User: A tryptophan stands out among the arginines and valines of the site on this target, a DUF1826 domain-containing protein from Elioraea.

Target: MTSISKAPPLAVVRGTPDAFTAIHAPDTTLALWVRPPQRRIRLEAARLAARAPLTITAEEKPDRIGAELTAALPSSAPALVADAAMLARRFAAAASANRVHLRLEALASIGCPLFHADQVGLRLLVTYVGKGTEWVPEHAVDRSALGSGDNRAIVPDPRFIRRVAPFTVALFKGEAYPGNRGKGVVHRSPPADSRRPRLLLCLDEPGRF

Starting minibinder: MTKEEYYEEALEKIKEIIKKLDIKKASNEELLELYNLFEIVANKFDENEEIADKAYELLEEFLEKQQ

A model of the two together, with the target as the first chain:
């Protein structure tokens, strides 16, 4: 790895699903697909978020994800299911995988409050309602402080903490993505807000060791 | 400055940037800064849906211009 790592990891913004292609550029670690919310999806997501805590998981072929979600959901959410199924198909193609691990969570409490880089390959996150995942551009991160338990050591200037807007698809590389060791996007869960529960979709490559 | 005035000011900044910015020539940093302004406005969704909807409409218009 003598010539790689000279360029800082990049976050890129796209207005189209081209984010699923852009993420594979060698120096890109985060691709944001910025998209306007659809009213029906937003309303369905809000109803599910109000049922926090709720966790649904499935690991299936992309064309089975919709049926799995429909069977597992506590209330009808056909527009949300269609969006998740579309994202699962695009994610599977981008990851060159024939299965996708899906997690859909309604959260009223904080997840991981510490800045970290995941040991995953490719991961997709969408917050449909509520506060989105917080992330930090590489120039504002002190990686020597990762694992210290000290967010201020990791991100000395909090003005650079960014948040993924509702409905925006965040597609990112973790530490296990080929060639991405030491470059995994640094991120954390947003602050808890019990009056505004989150609905979070997470897609991962299928887990085997 | 009230919270509403703050978010209306951010919305006006988004409008001004969209009028002047050529996304095909914009740096990645400029695009991220525009997205950060959009994120600020969008986070008021639960408190003022009309303001958030206006920000999403402006963002959609901006993204269409880049097609």

What are the answers based on?

Expert: All structures and binding changes here are computed predictions, not laboratory observations.

User: After N28M and Q67L in the binder, does binding go down?

Expert: Yes, predicted binding goes down. Binder Asn28 starts out hydrogen-bonded to the target's Ala11 backbone and resting against Val12, while binder Gln67 has no lasting contact. The mutant cannot be placed reliably. Losing that bond may matter, but neither edit is isolated.

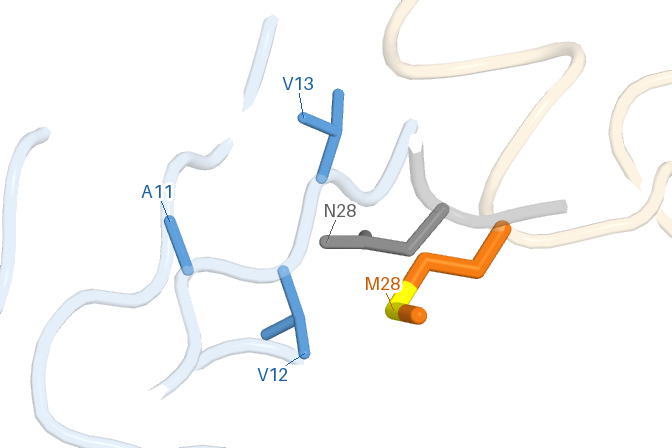
N28M beside target Ala11, Val12 and Val13, with the old side chain gray, the new one orange and target residues blue. Throughout, dashed lines are the polar contacts of just the one model drawn; a bond that most other predictions lack is treated as absent in the text.

User: Does E33L damage the interface?

Expert: Yes, binding is expected to suffer. Binder Glu33 has no stable partner on the target, and the mutant's placement is uncertain, so contacts do not explain the loss.

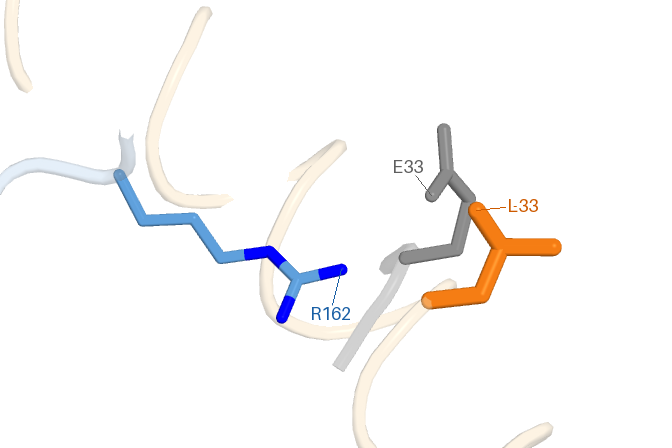
E33L near target Arg162.

User: Do K44D and D46M weaken binding?

Expert: No, they strengthen predicted binding, and this mutant becomes the running best. Binder Asp44 forms a salt bridge with target Arg163, where lysine had no partner. Binder Met46 only grazes target Arg196, which aspartate lay against, and binder Asn43 gains hydrogen bonds to the target backbone at Gly132 and Val164. The charge reversal plausibly suits this basic patch, though the edits share the credit.

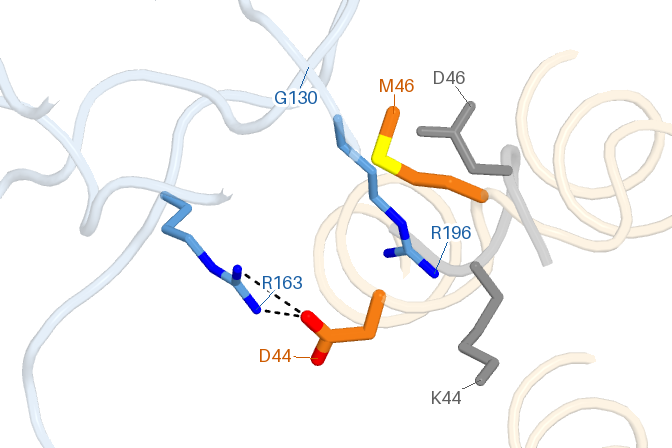
K44D and D46M with target Gly130, Arg163 and Arg196.

User: Does L59R improve affinity?

Expert: No, predicted affinity drops sharply. Binder Leu59 sits against target Val34, and with arginine no convincing bound arrangement emerges. A long, charged side chain probably fits this hydrophobic contact poorly.

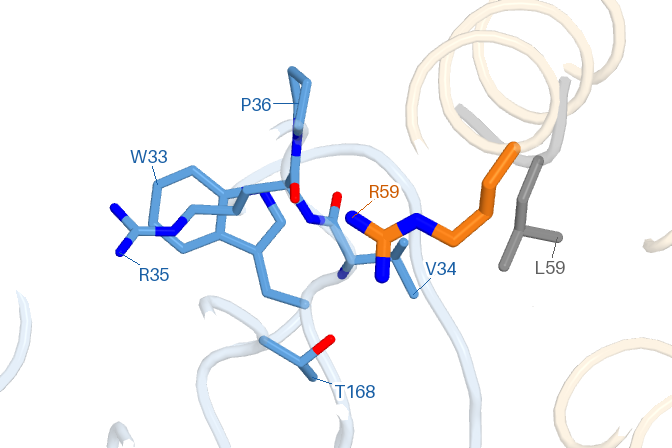
L59R laid onto the earlier design's pose, near target Trp33, Val34 and Thr168.

User: Should the M46E mutant bind worse than the running best?

Expert: No, it is predicted to bind far better, and it becomes the running best. Binder Glu46 turns methionine's glancing contact with target Arg196 into a salt bridge, perhaps because it reaches farther than the original aspartate. Binder Phe45 also settles against target Arg42, although binder Asp44 and Glu49 lose their bridges to target Arg163 and Arg42, respectively.

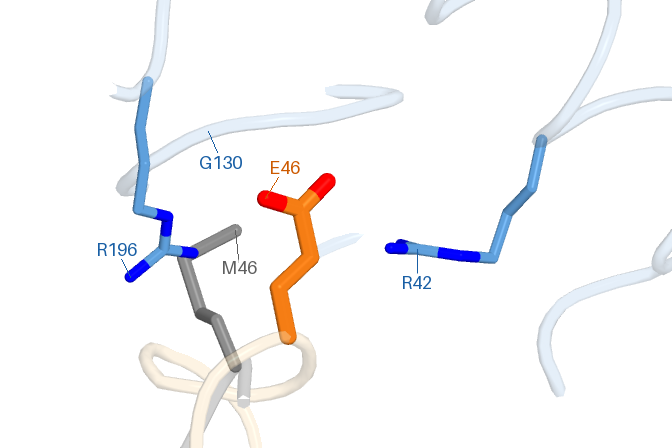
M46E with target Arg42, Gly130 and Arg196.

User: With E39D, Y56L and Q67A, does binding go down?

Expert: Yes, computed binding falls steeply. In the running best, binder Glu39 pairs with target Arg163, and binder Gln67 brushes target Thr16. Binder Tyr56 lies along the target's Arg35, Pro36 and Pro37 and hydrogen-bonds to its Pro166 backbone. The mutant has no dependable placement; the shorter acid or the missing tyrosine could be responsible.

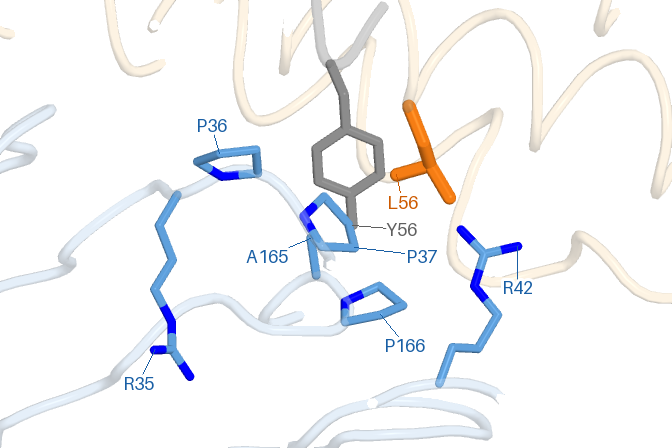
Y56L among target Arg35, Pro36, Pro37 and Pro166.

User: Is Q67K damaging to the interface?

Expert: Yes, modelled binding suffers. Lysine gives up binder Gln67's light touch on target Thr16. Farther away, binder Asn43, Asp44 and Glu46 lose their polar links to target Gly132, Lys131 and Arg196, respectively, for reasons the local contacts leave unclear.

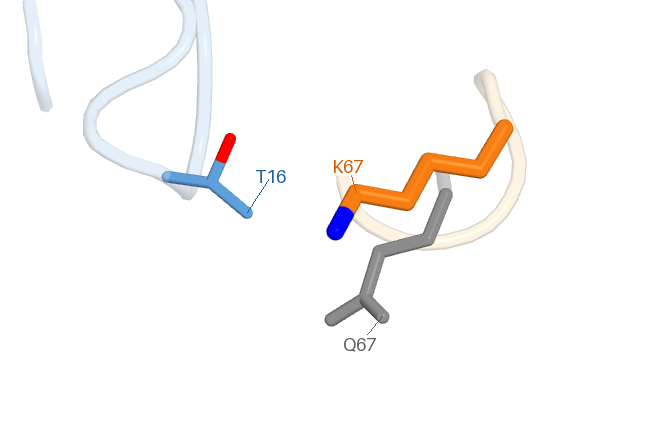
Q67K near target Thr16.

User: Does E49P weaken binding?

Expert: No, predicted binding looks unaffected, and the edit is not kept. Neither residue holds the target from this spot in the binder's third helix. Binder Glu39 gains a hydrogen bond to the target's Arg163 backbone, while binder Tyr56 slips off target Pro36.

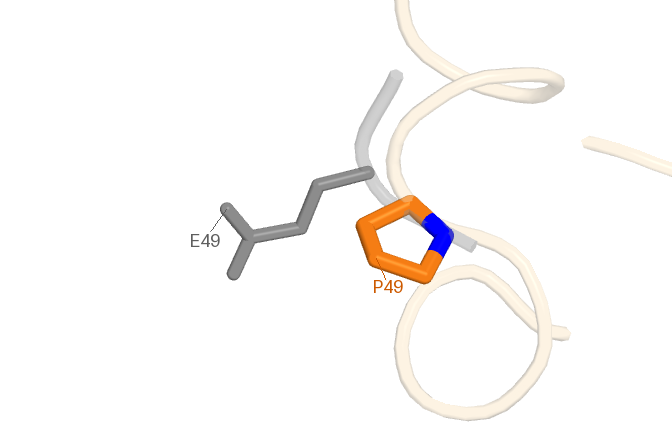
E49P, with no target residue close enough to draw.

User: Do N28Y, E39Q and L63D improve affinity?

Expert: No, expected affinity drops greatly, and the mutant's position on the target is unresolved. The edits replace binder Asn28, which bonds to target Ala11, neutralize a partner of target Arg163, and put a charge where binder Leu63 meets target Gly15 and Val34. Any of these could contribute.

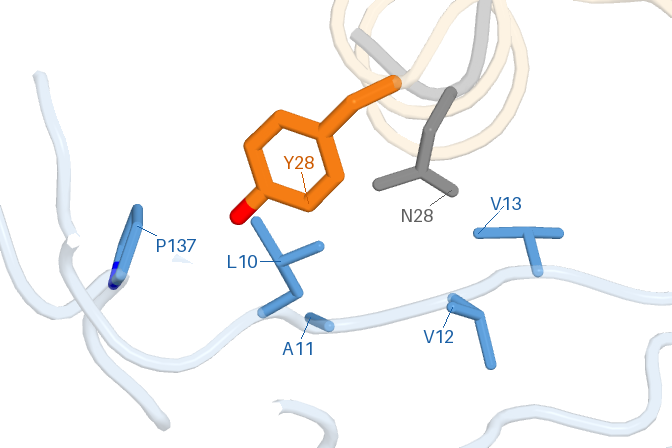
N28Y near target Ala11, Val12, Val13 and Pro137.

User: Should the mutant with L31I, E60Y and E61K bind worse than the running best?

Expert: No, it is expected to bind better, and all three edits carry forward. Binder Ile31 nestles against target Val13, which leucine only skimmed. Binder Tyr60 covers target Arg35 and Pro36, where glutamate met just the proline, and binder position 61 stays unengaged. Fuller packing may explain the gain, despite some contacts lost elsewhere, but no single edit can be credited.

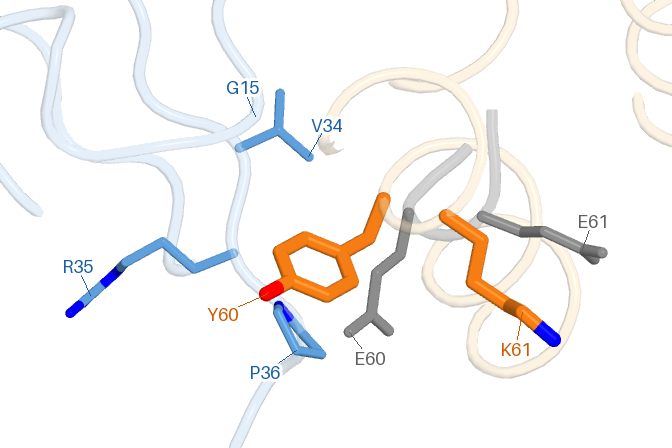
E60Y and E61K with target Val34, Arg35 and Pro36.

User: After A42S, does binding go down?

Expert: Yes, it goes down in the prediction. Binder Ala42 and its serine replacement both just reach target Ala165 and Pro166, and binder Phe38 even gains contact with target Val34. A hydroxyl may be unwelcome beside these nonpolar residues, but the contacts show no clear cause.

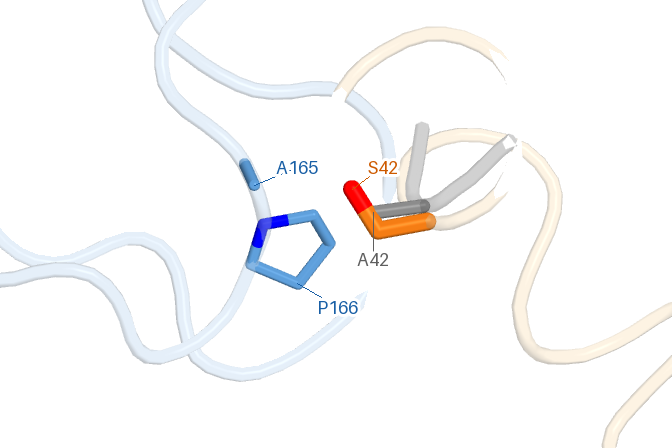
A42S beside target Ala165 and Pro166.

User: Would E8K, N28P and L37I damage the interface?

Expert: No, binding is predicted to hold, and the running best stays. Binder positions 8 and 37 have no regular target contact before or after. Binder Pro28 loses asparagine's hydrogen bond and only brushes target Ala11 and Val12, while binder Leu32 regains contact with target Val13, possibly compensating.

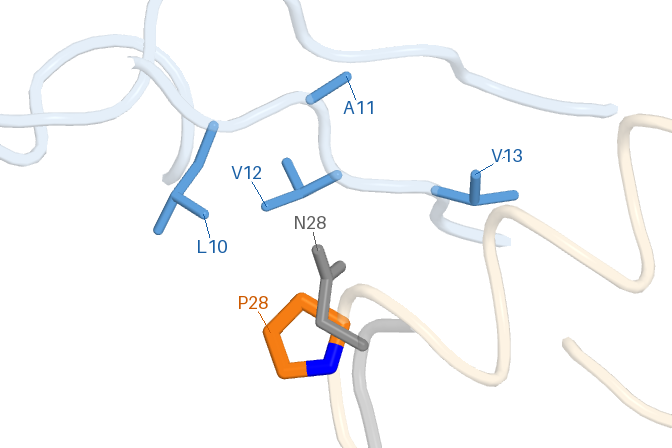
N28P beside target Leu10, Ala11, Val12 and Val13.

User: Does Q67K weaken binding in the current running best?

Expert: No, computed binding looks unaffected, and the edit is left out. Here neither glutamine nor lysine at the binder's tip engages the target. The earlier penalty seems to depend on the surrounding design.

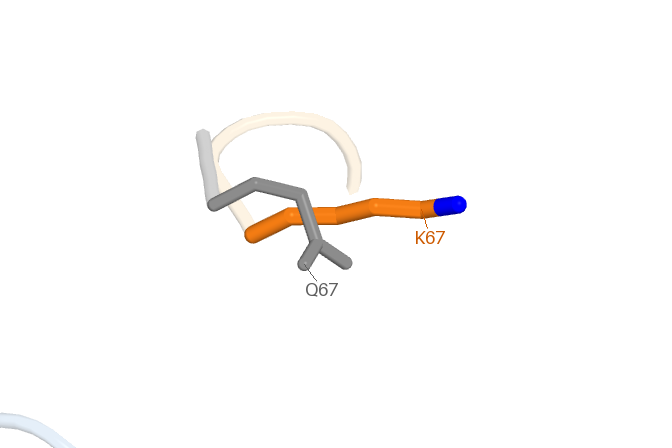
Q67K, with no target residue within drawing range.

User: Do E46R and L63F improve affinity?

Expert: No, modelled affinity drops a long way. Binder Glu46 by now only grazes target Arg196, but arginine puts a like charge against it, which probably repels. Binder Phe63 keeps leucine's contacts with target Val13, Arg14 and Gly15 but loses Val34. Binder Leu32 also leaves target Trp135, and binder Gln66 releases target Val13 and Arg14. The blame cannot be divided between the edits.

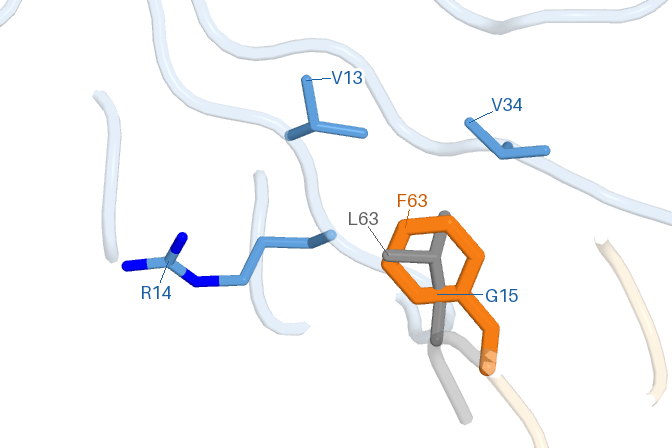
L63F with target Val13, Arg14, Gly15 and Val34.

User: Should an E49P mutant of the present running best bind worse?

Expert: No, it is predicted to bind about the same, and it is not adopted. Binder position 49 again has no lasting contact either way, and binder Glu39 again picks up a hydrogen bond to the target's Arg163 backbone.

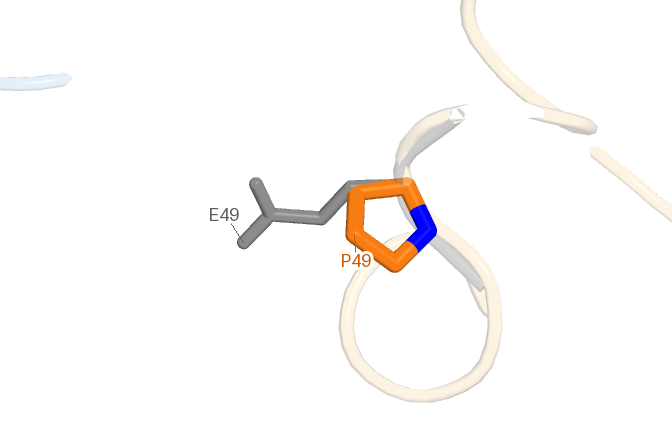
E49P, with no target residue near enough to show.

User: With N28P and Q67K together, does binding go down?

Expert: Yes, predicted binding goes far down. Binder Pro28 loses the bond to target Ala11, and binder position 67 remains free. Binder Tyr35 loses its hydrogen bond to target Thr168, although binder Phe38 gains contact with target Val34 and binder Glu49 bridges to target Arg42. Both edits are tolerated in other mutants of this design, and the contacts do not fully explain so large a fall.

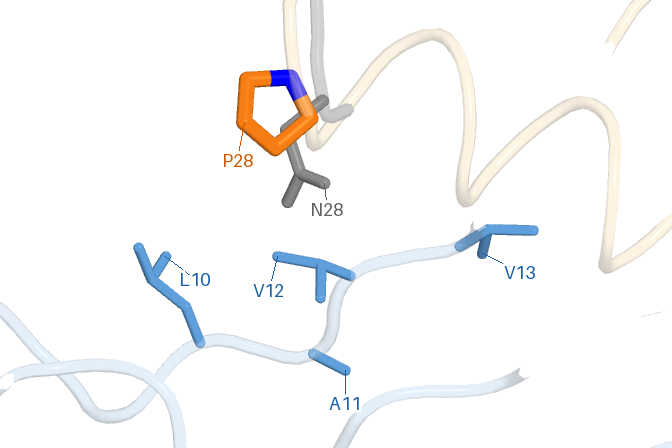
N28P near target Leu10 through Val13.

User: Which design comes out best, and what does this target want?

Expert: The best carries L31I, K44D, D46E, E60Y and E61K relative to the start. It is predicted to bind far better, with a confidently modelled interface.

Its sequence: MTKEEYYEEALEKIKEIIKKLDIKKASNEEILELYNLFEIVANDFEENEEIADKAYELLYKFLEKQQ

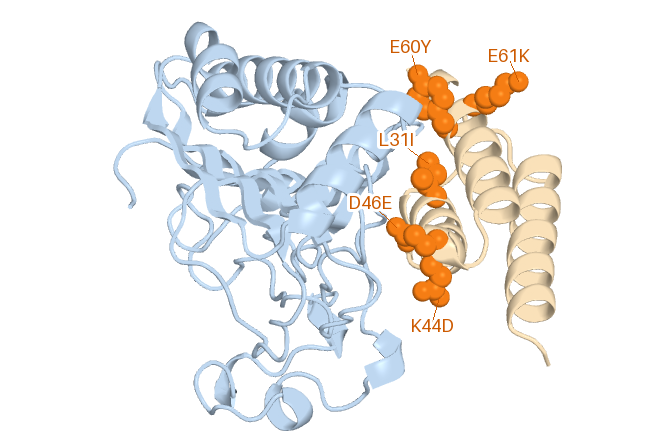
The final complex, with the target pale blue, the binder pale orange and side chains that differ from the start as orange spheres.

The predictions favor hydrophobic and aromatic side chains along the binder's second and third helices. Binder Ile31 and Tyr35 cover target Val13, binder Leu59 and Leu63 meet target Val34, and binder Tyr56 and Tyr60 line the target's Arg35 to Pro37 loop. Binder Asn28, Tyr35, Asn43, Tyr56 and Gln66 add hydrogen bonds to the target backbone.

Near the target's arginines they favor acids: binder Asp53 at target Arg42, binder Glu39 by target Arg163, and especially binder Glu46 near target Arg196, though that salt bridge does not persist in the final design. They disfavor arginine at binder position 59, serine at 42 and leucine at 33. Judging only from combined edits, they also argue against a positive charge at 46 and against replacing binder Glu39, Tyr56 or Leu63.